Mutating a minibinder against Kribbella LytR

The target is the LytR cell envelope-related transcriptional attenuator from Kribbella.

Target sequence, possibly a single domain: MPSSAPASEPTPTTAPSTGASIPPSERPAVEMYNNTSRKGLAEDVSIRARQAGWTVAGADNWHGKIVGSTVYYPPGMQSEAAQLAKDIAISRTKDALANMKKDRLTVILTTDYAG

Starting binder sequence: MKLSKKEIKRFMRRNLRESRRILRRVKRYVKKIKDKEDREDFEDEYEWNKGLVEMAEKAAKDPKTITEPALEEAMVLLKTARKLLRKVKRKLKQ

Co-folded model of the target and the binder:
């Protein structure tokens, strides 16, 4: 959020979704899924997300074949997804898939995750 | 009417088996989609929902997670699989 005095509009000096960022109290919860054989990856990335100010509501393993690590967002949460993606070093964001919870962000970590 | 834990487990497994059957059909249809972006979107939907079915199958093996809410979740997964099958068939008609 802009901090000093100014006009009522956001400044265009930075790329959207970076910098001062969405306040933690306004952020949705995050669910984290590990689609790799790396034990503890979802826990490690959850720690990183928490250090960046996110609430991680759960972490679990998931088996499937998604193209790459992705942050999924329900309608209205694209900016939050973009910020989380940067905070945990993921480049893909996409609309939430069927049966993903609509009150939170869902992260699937695949073997492409580098950290 | 109350369901016993044994009945809940049986109904969960029945719903999940049918979900797998439907999702296998979804996968076969998704492979026929010519547009790469559409095909990849449906592949993601297939894979995510297959993974949820697998998690529910594990829940059906643990007495602590054989509950009426878990059965309700299995029923929702089946409804979603059916919706996904209809969506992919409709895409192939276009």
């Amino acid at each position: 959020m802009p901090s000093s005095a100014p006009a009522s509009e956001p400044t265009p000096t930075t790329a959207p979704s970076t910098g001062a960022s969405i306040p933690p109290s306004e952020r949705p919860a995050v669910e984290m899924y590990n689609n790799t054989s790396r034990k503890g990856l979802a826990e490690d990335v959850s720690i990183r997300a928490r250090q960046a100010g996110w609430t991680v509501a759960g972490a679990d393993n998931w088996h499937g074949k998604i193209v790459g690590s992705t942050v999924y967002y329900p309608p209205g949460m694209q900016s939050e997804a973009a910020q989380l993606a940067k905070d945990i070093a993921i480049s893909r964001t996409k609309d939430a898939l069927a049966n993903m919870k609509k009150d939170r962000l869902t992260v699937i970590l695949t073997t492409d995750y580098a950290g | 009417m109350k369901l016993s834990k044994k009945e809940i487990k049986r109904f969960m497994r029945r719903n999940l088996r049918e979900s797998r059957r439907i999702l296998r059909r979804v996968k076969r249809y998704v492979k026929k989609i010519k547009d790469k972006e559409d095909r990849e979107d449906f592949e993601d939907e297939y894979e995510w929902n297959k993974g949820l079915v697998e998690m529910a199958e594990k829940a059906a093996k643990d007495p602590k997670t054989i509950t009426e809410p878990a059965l309700e979740e299995a029923m929702v997964l089946l409804k979603t699989a059916r919706k996904l099958l209809r969506k992919v068939k409709r895409k192939l008609k276009q």

Every structure and binding outcome here is a computed prediction, not a measurement.

1. L52I+E54K ranks about the same as the starting design, which remains the baseline. Both positions lie on the binder's second helix. L52 rests against target N99, whereas the branched isoleucine only grazes target W62. Binder E54 has a glancing contact with target H63, and the lysine finds no lasting partner. Neither original contact seems to contribute much.

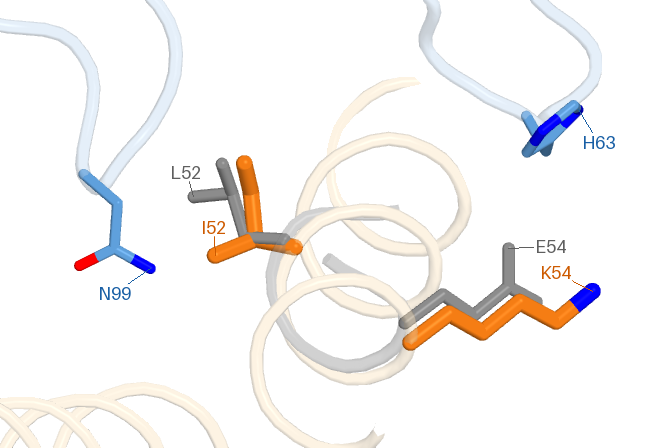
L52I+E54K near target H63 and N99, with old side chains in gray, new ones in orange and target residues in blue. The close-ups each come from a single predicted structure, whose polar contacts are dashed; the description keeps to bonds found in a majority of the models.

2. E45I+M55V+V76Y is predicted to bind more weakly. In the baseline, E45 on helix 2 lies against target L97 and hydrogen-bonds to the backbone of target A98, a bond an isoleucine side chain cannot make. Binder M55, on the same helix, and V76, on helix 3, only brush target D60 and N99, respectively. The candidate cannot be placed reliably on the target, and no single mutation can be blamed.

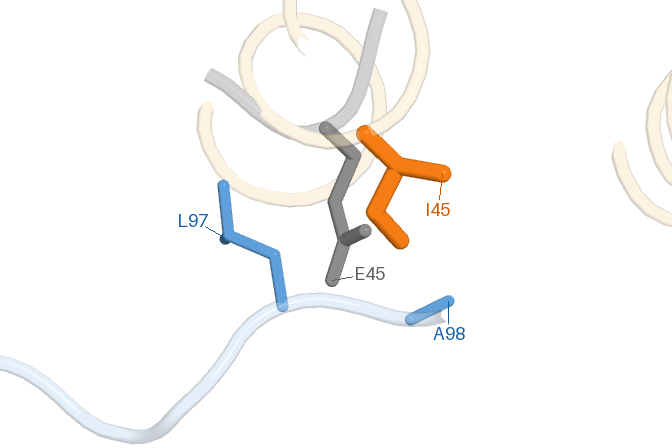
E45I with target L97 and A98.

3. W48E+T80E ranks worse than the baseline. W48, on helix 2, nestles among target Y33, W62, L97, M100 and I108 and hydrogen-bonds to the target backbone at A98. T80, on helix 3, touches and hydrogen-bonds to target N99. The candidate's pose is uncertain. A carboxylate is probably a poor substitute for an indole in such hydrophobic surroundings, though T80E may add to the loss.

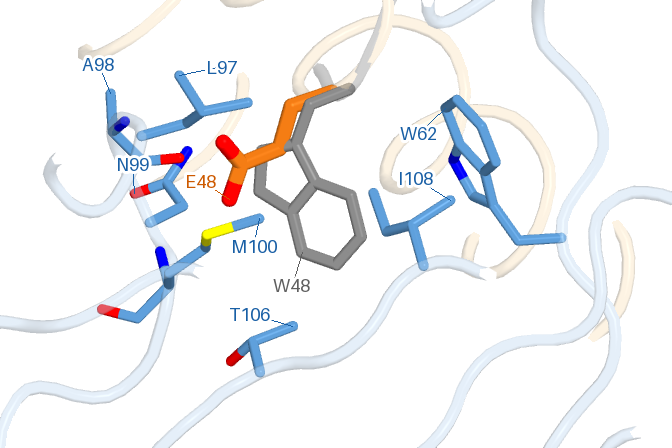
W48E, with the variant laid onto the earlier design's pose, among target W62, L97, A98, N99, M100, T106 and I108.

4. D44E is predicted to bind far more tightly and becomes the baseline. The aspartate, on helix 2, contacts target I66 and L97 and forms a salt bridge with target K94. Glutamate keeps those hydrophobic contacts, pairs with target R92 instead, and both leans against and hydrogen-bonds to target Y72. The charge is unchanged, so the gain likely comes from the extra methylene, which lets the carboxylate engage the tyrosine and arginine together.

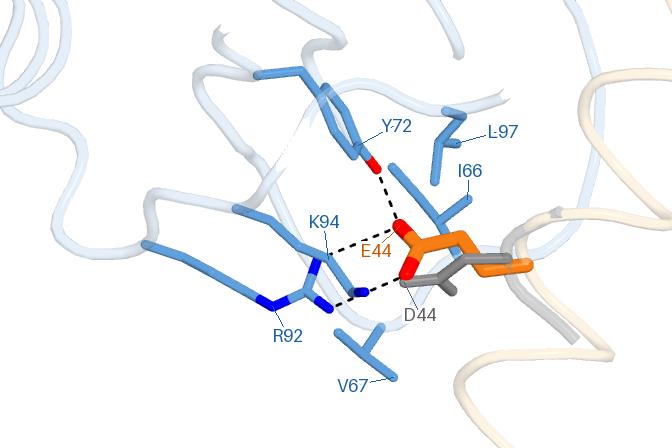
D44E with target I66, V67, Y72, R92, K94 and L97.

5. With E18K+E72K, the candidate ranks better, and both mutations are carried forward. Binder position 18 is on helix 1 and position 72 on helix 3, and neither makes a persistent contact with the target before or after. The binder becomes more positive, which might matter at long range or within its own fold, but the contacts do not explain the gain.

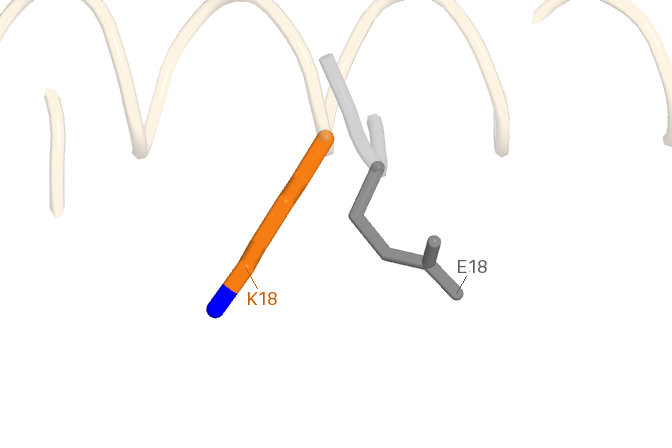
E18K, with no target residue close enough to be drawn.

6. N49Q+A59K+I66L is expected to be a stronger binder and takes over as the baseline. N49, on helix 2, only skims target A98 and N99. The longer glutamine hydrogen-bonds to both, using the backbone in the case of A98. Binder positions 59, on helix 2, and 66, in a loop, have no stable target partner in either form, and binder E44 loses its contact with target L97. Q49 is the plausible source of the gain, although it is not tested alone.

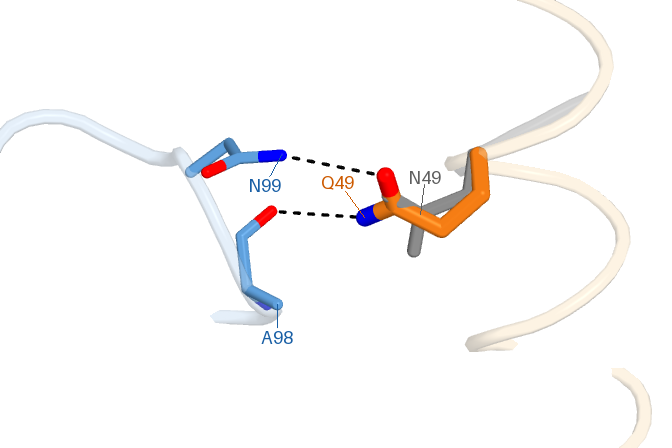
N49Q beside target A98 and N99, with the old binder laid onto the new pose.

7. L52F+V76A ranks far worse. Binder L52 now only grazes target W62 and N99, while phenylalanine settles against target Y33 and W62. Alanine gives up V76's slight contact with target N99. Meanwhile binder Q49 loses its hydrogen bonds to target A98 and N99, and binder T80 loses its own to N99. The added aromatic packing apparently does not make up for this polar network.

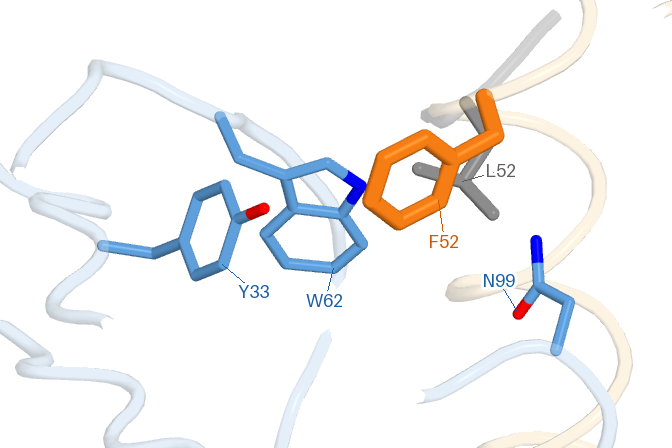
L52F with target Y33, W62 and N99.

8. E44S+T80N is predicted to bind much more weakly. Serine touches only target L97, giving up the glutamate's salt bridge to target R92, its hydrogen bond to Y72 and its packing against target I66, Y72 and K94. Binder N80 engages target N99 just as threonine does, though binder Q49 loses its bond to the target's A98 backbone. The contacts point to the short, neutral serine as the likelier cause.

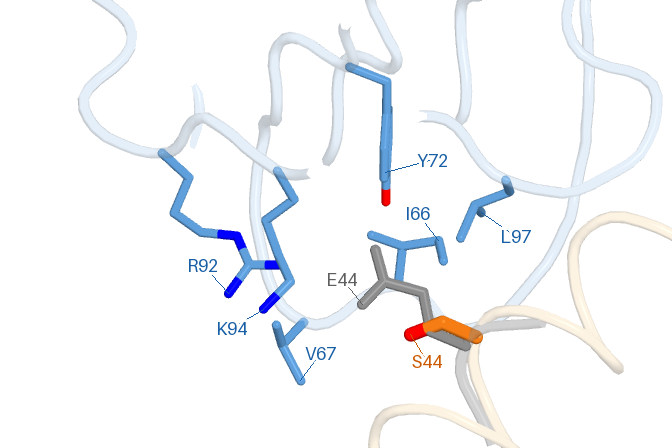
E44S with target I66, V67, Y72, R92, K94 and L97.

9. For E44V+E54D, the expectation is a much weaker binder. Valine sits against target I66 and L97 but offers nothing polar to target Y72 or R92. Binder D54 drops the faint contact with target H63. Also gone are binder D41's salt bridge to target K94 and binder W48's backbone hydrogen bond to target W62. Hydrophobic contact alone seems insufficient at position 44.

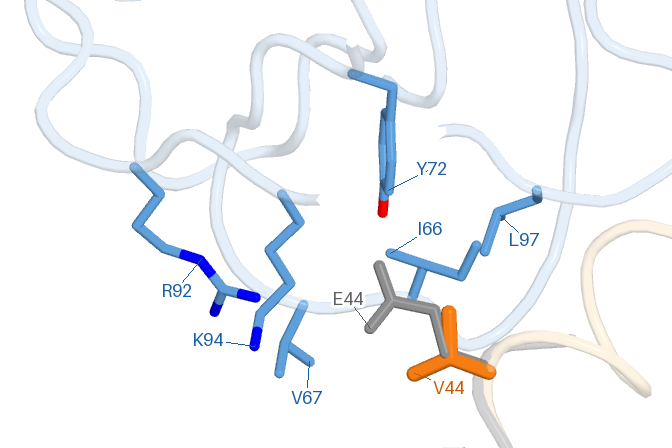
E44V among target I66, V67, Y72, R92, K94 and L97.

10. D41S+E45D+E47F, all on helix 2, ranks far worse. Serine cannot keep D41's salt bridge to target K94. The shorter D45 scarcely reaches target L97 and A98, losing the backbone hydrogen bond. F47 still lies against target K65 but cannot bond to its backbone as glutamate does, and binder E44 loses its packing with target Y72. Each mutation removes a polar link, so the cost may well be shared.

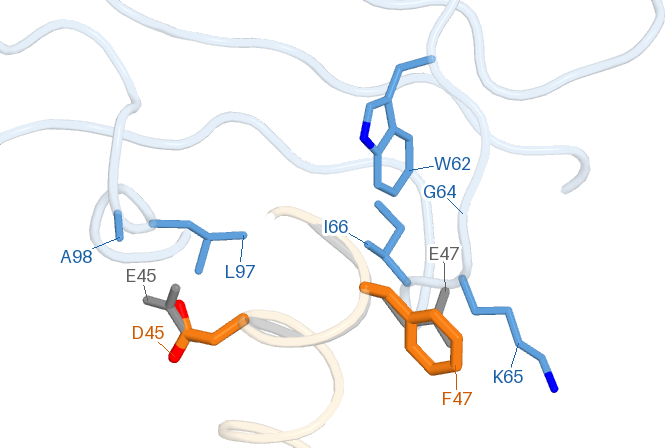
E47F and E45D with target W62, G64, K65, I66, L97 and A98.

11. E44D+W48F is predicted to bind far more weakly. Aspartate keeps target I66 and the R92 salt bridge and bonds to the backbone of target V67, but loses target Y72 and K94. Phenylalanine retains target W62, L97, M100 and I108, without the tryptophan's Y33 contact or hydrogen bonds. Elsewhere, binder E40 picks up target V67, and binder T80 loses its packing against target N99. Keeping an acid and an aromatic ring is apparently not enough.

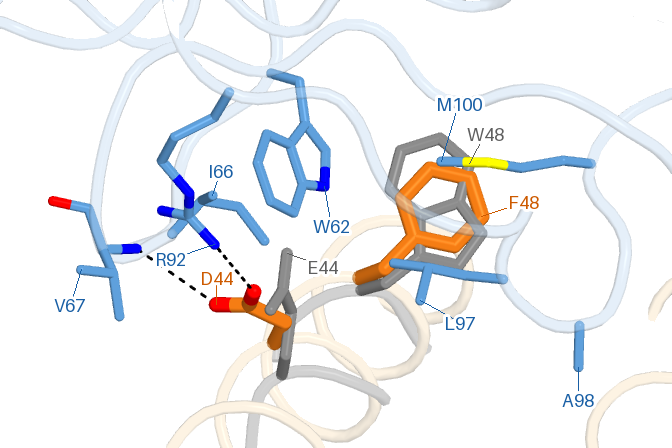
W48F and E44D with target W62, I66, V67, R92, L97, A98 and M100.

12. W48E on its own ranks far worse than the baseline. This separates the mutation from its partner in candidate 3, and again no trustworthy pose emerges. The likely reason is that glutamate cannot cover the surface formed by target Y33, W62, L97, M100 and I108, and burying its charge there would be costly.

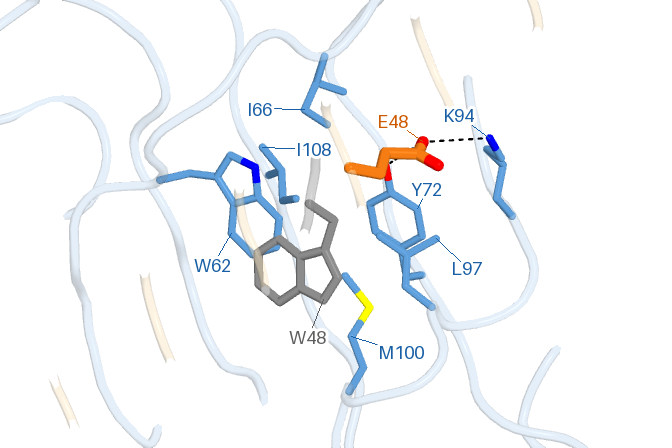
W48E with target W62, I66, Y72, K94, L97, M100 and I108.

13. E44K is expected to be a far weaker binder. Lysine puts a positive charge beside target R92, where glutamate forms a salt bridge, and the hydrogen bond to target Y72 disappears. Binder D41 also loses its pairing with target K94. A new contact between binder M55 and target Y33 does not offset what looks like attraction turned into repulsion.

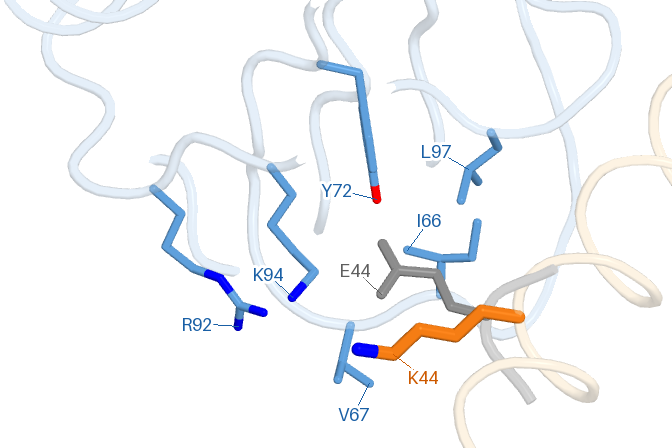
E44K beside target I66, V67, Y72, R92, K94 and L97.

14. The D41E+E44I+E47K candidate ranks much worse. In the baseline these binder acids engage target K94, target Y72 and R92, and the target's K65 backbone, respectively. The new pose is too uncertain to read contacts from. Removing two acids and adding a lysine opposite a basic surface is probably unfavorable, but the individual effects cannot be separated.

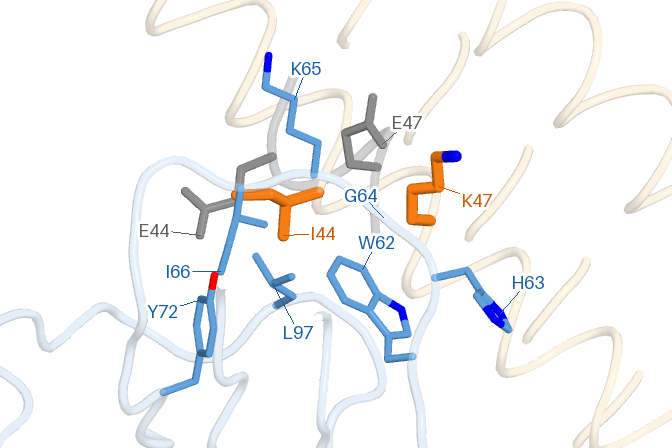
E44I and E47K with target W62, H63, G64, K65, I66, Y72 and L97.

15. With D41K, the binder is predicted to bind more weakly. The salt bridge from position 41 to target K94 is lost, and the lysine finds no regular partner. Binder E44 picks up a salt bridge to target K94 and contact with target L97. That partial compensation may be why this charge reversal costs less than E44K.

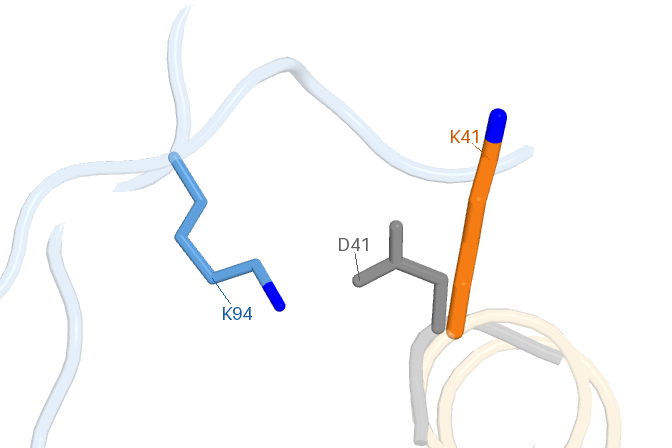
D41K with target K94.

16. W48Y ranks far worse, leaving the baseline unchanged. Like phenylalanine, tyrosine contacts target W62, L97, M100 and I108 but misses Y33. It also lacks the backbone hydrogen bond to target W62, and its hydroxyl does not replace the tryptophan's bond to the target's A98 backbone. This suggests that the site depends on the indole's size and the placement of its NH.

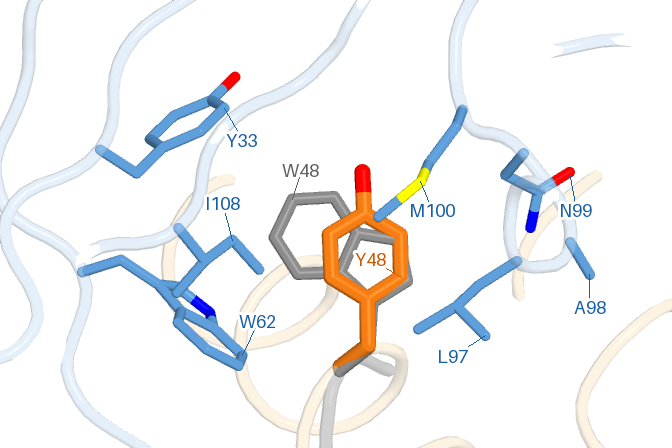
W48Y among target Y33, W62, L97, A98, N99, M100 and I108.

The best design is candidate 6, which carries E18K+D44E+N49Q+A59K+I66L+E72K. It ranks far better than the start, and its interface is predicted with confidence.

Final binder sequence: MKLSKKEIKRFMRRNLRKSRRILRRVKRYVKKIKDKEDREDFEEEYEWQKGLVEMAEKKAKDPKTLTEPALKEAMVLLKTARKLLRKVKRKLKQ

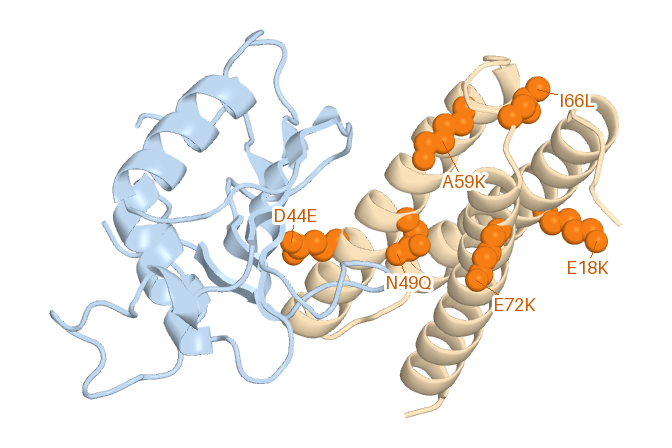
The whole final complex, with the target in pale blue, the binder in pale orange and side chains that differ from the start as orange spheres.

The predictions favor an interface carried by binder helix 2, above all positions 44 and 48. Position 48 wants tryptophan, which covers the hydrophobic patch of target Y33, W62, L97, M100 and I108 while bonding to the A98 backbone. Position 44 wants glutamate, with the charge and length to engage target R92 and Y72 together. An acid at binder position 41, facing target K94, is preferred to lysine.

The evidence for the surrounding positions comes from combined mutations and is less certain. It favors binder E45 and E47, which bond to the target backbone at A98 and K65, and binder Q49 and T80, whose neutral polar side chains hold target N99. Binder M55 adds packing against target D60 and W62. The changes to avoid are positive charge opposite target R92 or K94, a shorter or nonpolar side chain at binder position 44, a smaller ring or an acid at 48, and probably added bulk at 52 if it costs the hydrogen bonds around target N99.